The target was the archaeal 50S ribosomal protein L22.

Target sequence: MALQTEPHQAKAVGKNLRVSWKDSTEIGRFIKGDEVEKAKNKLERVIEKKLPVPMTKFDSGAGHKSGKGPGKYPVKSAEKMLELVEQAESNAENEGLNRNALKIENVVTNQGPSIRTPKRHRGREIKSSHVKLVVEQK

Starting nanobody, numbered sequentially along the chain: QVQLVQSGGGLVQAGGSLRLSCAASVRNLYGVVLGWYRQAPGKQRELVADIGLYGSTDYADSGKGRFTISRDNAKNTVYLQMNRLKPEDTAVYYCHALDRRYDEELAWGQGTQVTVSS

Computed backbone of the complex, before any changes:
Amino acid sequence: MALQTEPHQAKAVGKNLRVSWKDSTEIGRFIKGDEVEKAKNKLERVIEKKLPVPMTKFDSGAGHKSGKGPGKYPVKSAEKMLELVEQAESNAENEGLNRNALKIENVVTNQGPSIRTPKRHRGREIKSSHVKLVVEQK
Amino acid sequence: QVQLVQSGGGLVQAGGSLRLSCAASVRNLYGVVLGWYRQAPGKQRELVADIGLYGSTDYADSGKGRFTISRDNAKNTVYLQMNRLKPEDTAVYYCHALDRRYDEELAWGQGTQVTVSS
């Protein structure tokens, strides 16, 4: 088997994406079950800061940081997710599926390796995540 | 190099309708927002409506409920349907392209006069 998807599914995989795993998880939950066209619209609105992504699961319980717009608009993660949706849609079309009947079936996210920058650069962590996005013709 | 070519516009009686069109040379760029601004004599240019590649829209309050923006990605063309026009809608209307990812203005159209007579 060349792919670990059902015959009416297609996927896109992003490895070592330089985006927060937590943000990717929240965005995946946000778009799961949507029609692909609706998911693209929602992600576009997040990127434009017109539609916030709910972050309540990963917000700390100790006082929300009022005015933390970036936590509600994970623009970089939304951009990467949109690219994956576009890739999965293209893969589905190449496999003969009807793009007008595609839905986001599943989004699986995992932490990628964390790499520290050299000490001369104040030792910052470089975040990464792995994302698998599956679309399904329904 | 993005080019925007406008068509439509003209003189119309109050209560009438017009449809503006703008053909863009930009294709399939997510983050690129196409839209319409207008400038009345002696006033600053103001947003009328804009639309993203995947249908994210914004409308200014002045035309909300009367104006509809739409985008045909296969033709790379944006449309502004203006209904129930008022004399206050008289202005030069400009098509505009912006890359929201980098906050980069890409192009303005040449402008088209819309005149609404009472």

All structures and binding outcomes were predicted in silico, not measured.

## Candidate 1

The starting nanobody was mutated from Y to W at position 54 and T to I at position 57. Predicted affinity decreased sharply, and no reliable binding mode emerged. In CDR2, Y54 had rested against target K40, E44, L82 and E86 and hydrogen-bonded to E86, whereas T57 made little contact. Tryptophan may have fitted poorly, but the mutations were not separated.

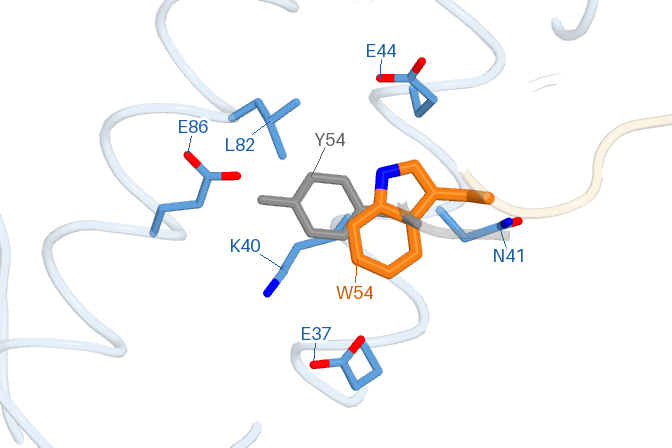
Y to W at position 54 with target E37, K40, N41, E44, L82 and E86 (old side chain gray, new orange, target blue). The close-ups each come from a single predicted structure, whose polar contacts are dashed; the description keeps to bonds found in a majority of the models.

## Candidate 2

Y to E at position 54 alone greatly reduced predicted binding and left the pose uncertain. Glutamate removed the ring and probably placed negative charge near target E44 and E86. The starting design remained the template.

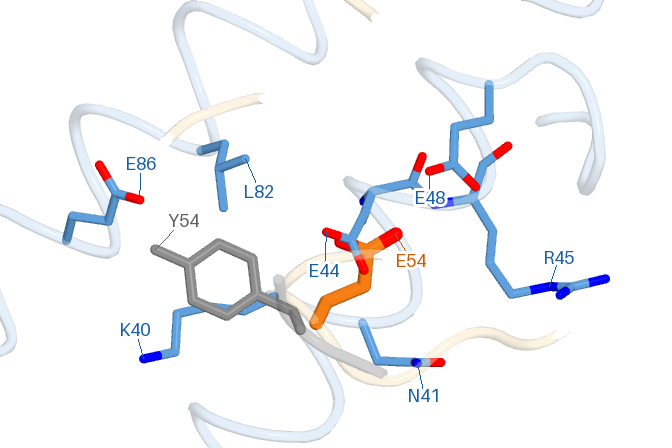
Y to E at position 54, overlaid on the earlier pose, with target K40, E44, L82 and E86.

## Candidate 3

Combining Y to I at position 30 with R to K at position 100 ranked higher, and this became the template. In CDR1, I30 reached target I47 as well as L82, a plausible hydrophobic match. In CDR3, K100 retained contact with target E48 and added a backbone hydrogen bond to K49. Binder V33 also met target E48, while binder R101 gained contact with I47 and a salt bridge to E79.

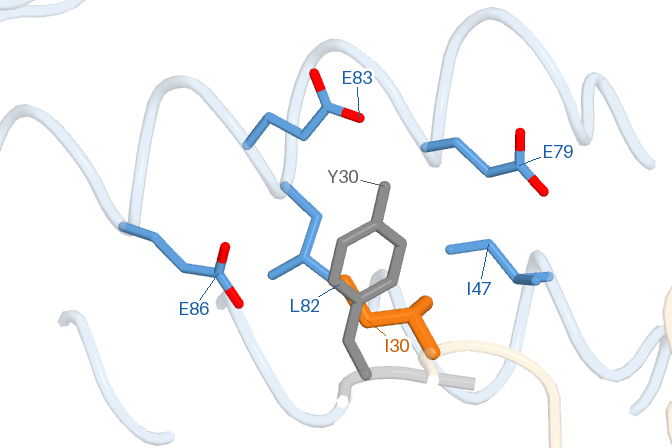
Y to I at position 30 with target I47, E79 and L82.

## Candidate 4

With V to L at position 33 and G to N at position 55, predicted binding was essentially unchanged, so the template stayed. Binder residue 33 still touched target E48, and residue 55 kept its backbone hydrogen bonds to N41 and E44. New salt bridges from binder D58 to target R45 and K50 brought no evident benefit.

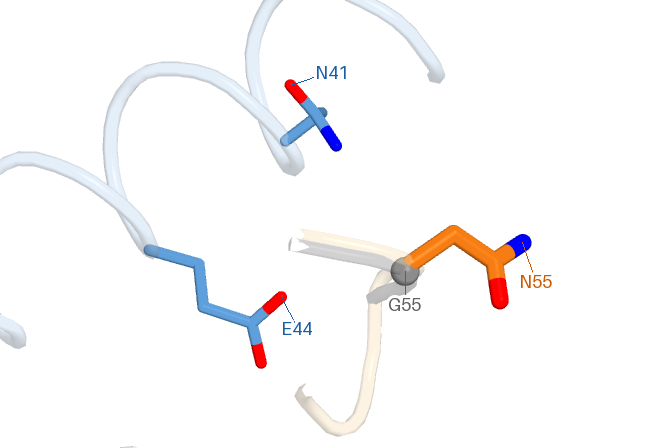
G to N at position 55 with target N41 and E44.

## Candidate 5

G to H at position 52 with L to N at position 53 was predicted to be very harmful, yielding no dependable pose. Binder G52 had only grazed target E44 and E48, and L53 had formed a backbone hydrogen bond to E44. Histidine may have crowded the loop, although either mutation could have been responsible.

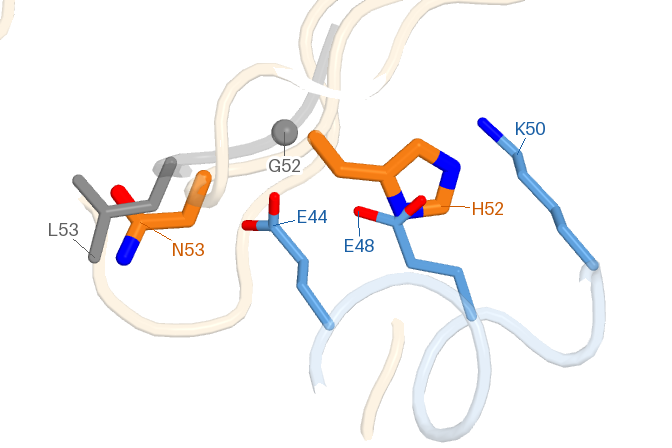
G to H at position 52 and L to N at position 53, overlaid on the earlier pose, with target E44, E48 and K50.

## Candidate 6

The pairing of V to I at position 33 and D to E at position 50 was inferior by the score and was dropped. The longer side chains preserved their respective contacts with target E48 and K50. Binder D58 gained salt bridges to target R45 and K50, but binder R101 lost its bridge to E79, which may have mattered more.

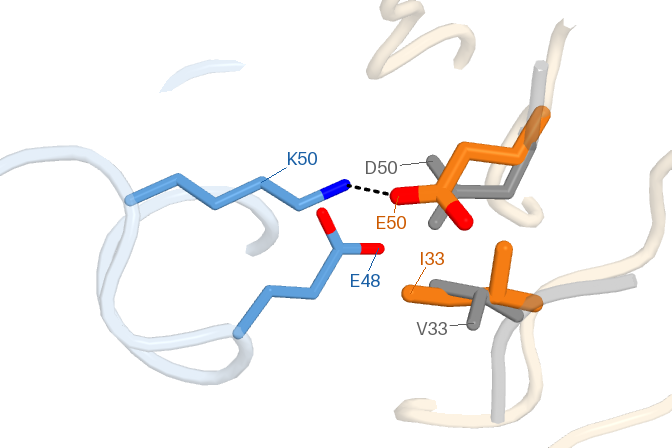
V to I at position 33 and D to E at position 50 with target E48 and K50.

## Candidate 7

L to K at position 29 together with G to N at position 55 increased predicted affinity, and both entered the template. Neither L29 nor K29 touched the target consistently, and N55 made the same backbone bonds as glycine. The contacts therefore did not explain the gain.

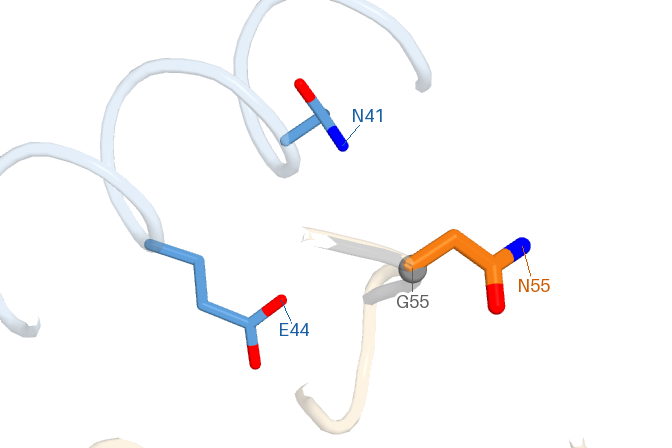
G to N at position 55 with target N41 and E44.

## Candidate 8

After N to Y at position 55 and S to Y at position 56, the design ranked far lower and could not be placed with confidence. Binder S56 had nestled against target E44 and R45, hydrogen-bonding to both and to E48. Two rings were probably too bulky for this close-fitting turn.

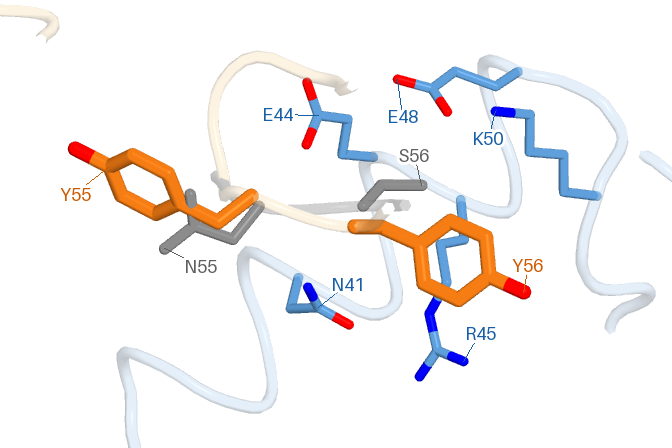
N to Y at position 55 and S to Y at position 56 with target N41, E44, R45 and E48.

## Candidate 9

Y to K at position 54 plus T to Q at position 57 strongly reduced predicted binding. Binder K54 formed a salt bridge with target E86 but gave up the ring's packing against K40, L82 and E86, and neighboring N55 lost its backbone bonds. Binder Q57 kept threonine's backbone bond to target R45. Charge pairing apparently could not replace the tyrosine's fit.

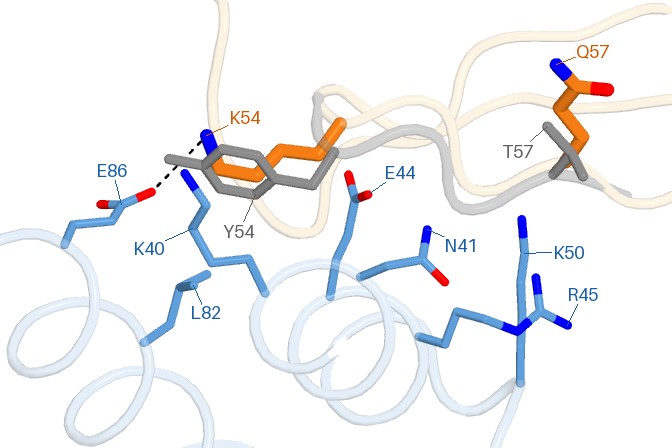
Y to K at position 54 and T to Q at position 57 with target K40, E44, R45, L82 and E86.

## Candidate 10

On its own, V to L at position 33 was predicted to be harmless but no improvement, and was not retained. Leucine touched target E48 as valine had. Binder D58 again bridged to target R45 and K50 without apparent advantage.

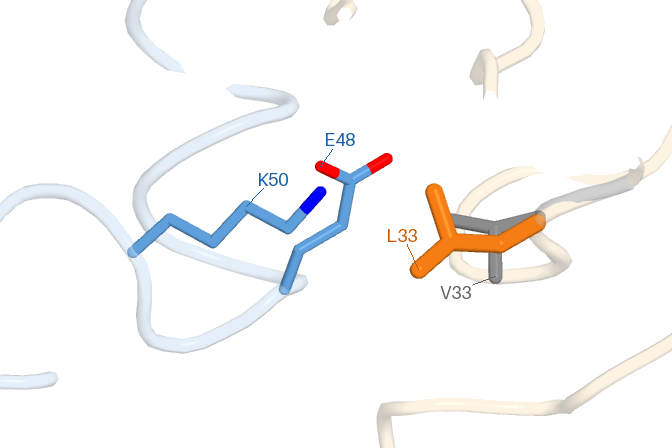
V to L at position 33 with target E48 and K50.

## Candidate 11

Reverting K to R at position 100 ranked about level with the template, which was kept. Arginine lost the backbone bond to target K49 but bonded to the backbone of E48 and lay against the like-charged K50. This tolerance suggested that I30 had supplied most of the gain in candidate 3.

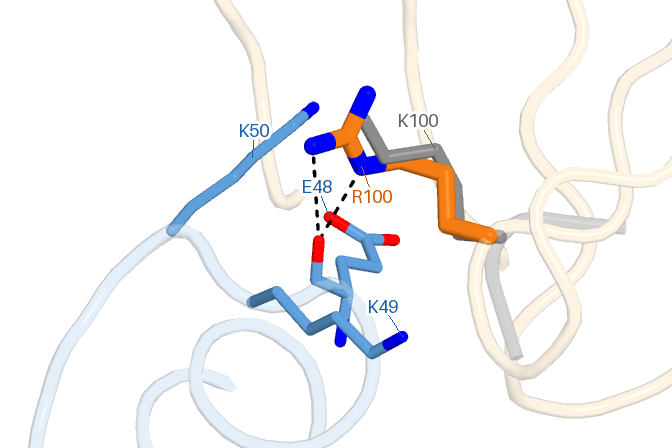
K to R at position 100 with target E48, K49 and K50.

## Candidate 12

T to D at position 57 improved predicted binding and was carried forward. Aspartate kept the backbone bond to target R45 and added a salt bridge to it, the likely source of the gain. Nearby hydrogen bonds rearranged: binder N55 switched from target E44 to R45, while binder S56 traded R45 for a side-chain bond to E44 and a backbone bond to K50.

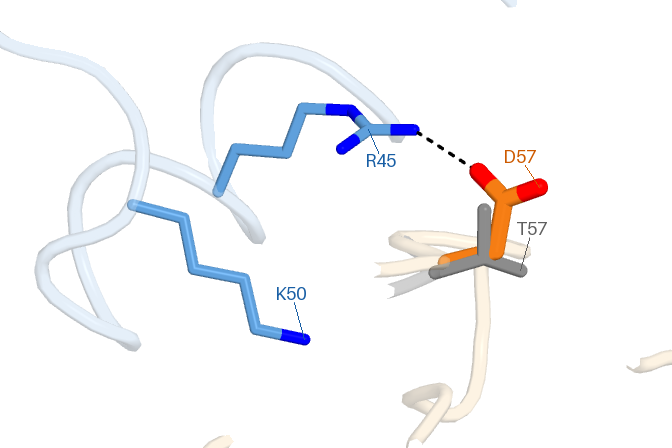
T to D at position 57 with target R45 and K50.

## Candidate 13

With I to S at position 30 and D to Y at position 57, predicted affinity decreased. The small, polar S30 only brushed target I47 and L82. Binder Y57 kept the backbone bond to target R45 but lacked the salt bridge, and the bonds recently gained by binder N55 and S56 disappeared. Either mutation could have contributed.

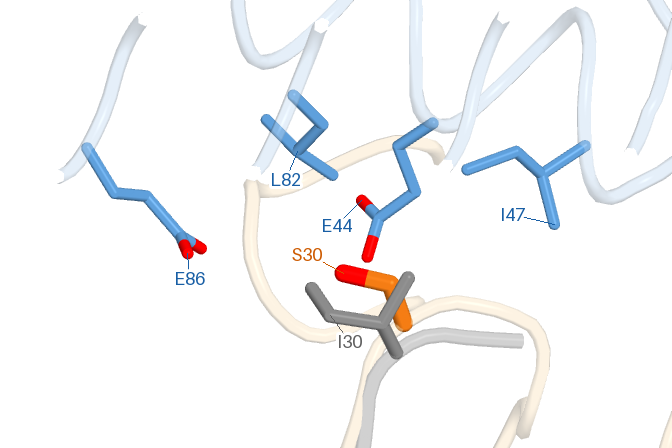
I to S at position 30 with target E44, I47, L82 and E86.

## Candidate 14

Y to R at position 54 was far inferior by the score. Arginine formed a salt bridge with target E37, but abandoned L82 and E86 and sat close to the positive K40. Binder N55 also lost its backbone bonds. As with the other replacements, the tyrosine's shape and hydroxyl seemed hard to reproduce.

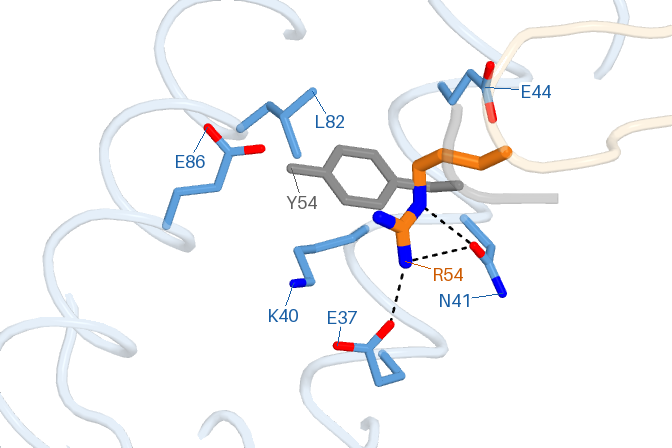
Y to R at position 54 with target E37, K40, N41, E44, L82 and E86.

## Candidate 15

N to A at position 55 with S to E at position 56 ranked much lower. Both new residues made only marginal contact, their hydrogen bonds were gone, and binder Y54 and D57 lost backbone bonds to target E44 and R45. Repulsion between binder E56 and target E44 and E48 may have displaced the loop.

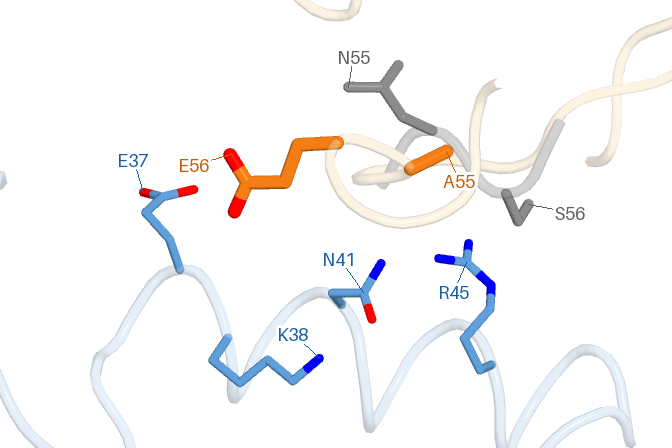
N to A at position 55 and S to E at position 56, with the old binder overlaid on the new pose and target E37, K38, N41 and R45.

## Final design

Candidate 12 was the best overall, ranking far above the start with a confidently predicted interface. It differed from the start by K29, I30, N55, D57 and K100.

Final sequence: QVQLVQSGGGLVQAGGSLRLSCAASVRNKIGVVLGWYRQAPGKQRELVADIGLYNSDDYADSGKGRFTISRDNAKNTVYLQMNRLKPEDTAVYYCHALDKRYDEELAWGQGTQVTVSS

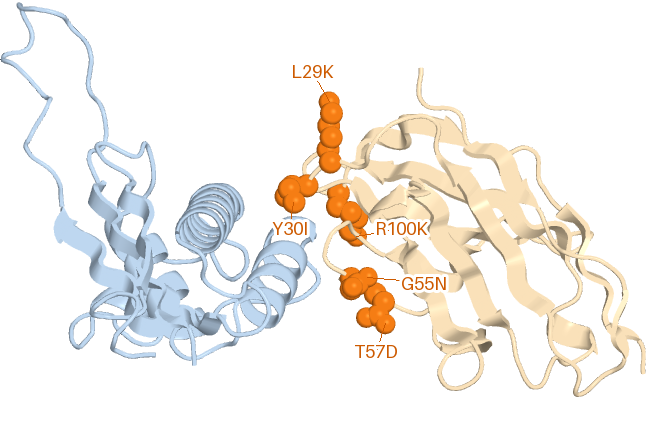
The final complex, with the target pale blue, the binder pale orange and mutated side chains as orange spheres.

The predictions favored a CDR2 held closely against the target helix bearing N41, E44, R45 and E48. Binder position 54 called for tyrosine, lying among target K40, E44, L82 and E86 and hydrogen-bonding to E86. A compact turn with G or N at 55 and S at 56 supplied further hydrogen bonds, and aspartate at 57 complemented target R45. Outside CDR2, the favored binder residues were a hydrophobic isoleucine at 30 against target I47 and L82, and R101 paired with target E79. Binder position 33 accepted V or L, and position 100 accepted K or R.

The predictions argued against replacing binder Y54 and, from paired mutations only, against bulk at binder positions 52, 55 and 56 or negative charge at 56. Extra salt bridges did not compensate when the loop's packing and backbone bonds were lost.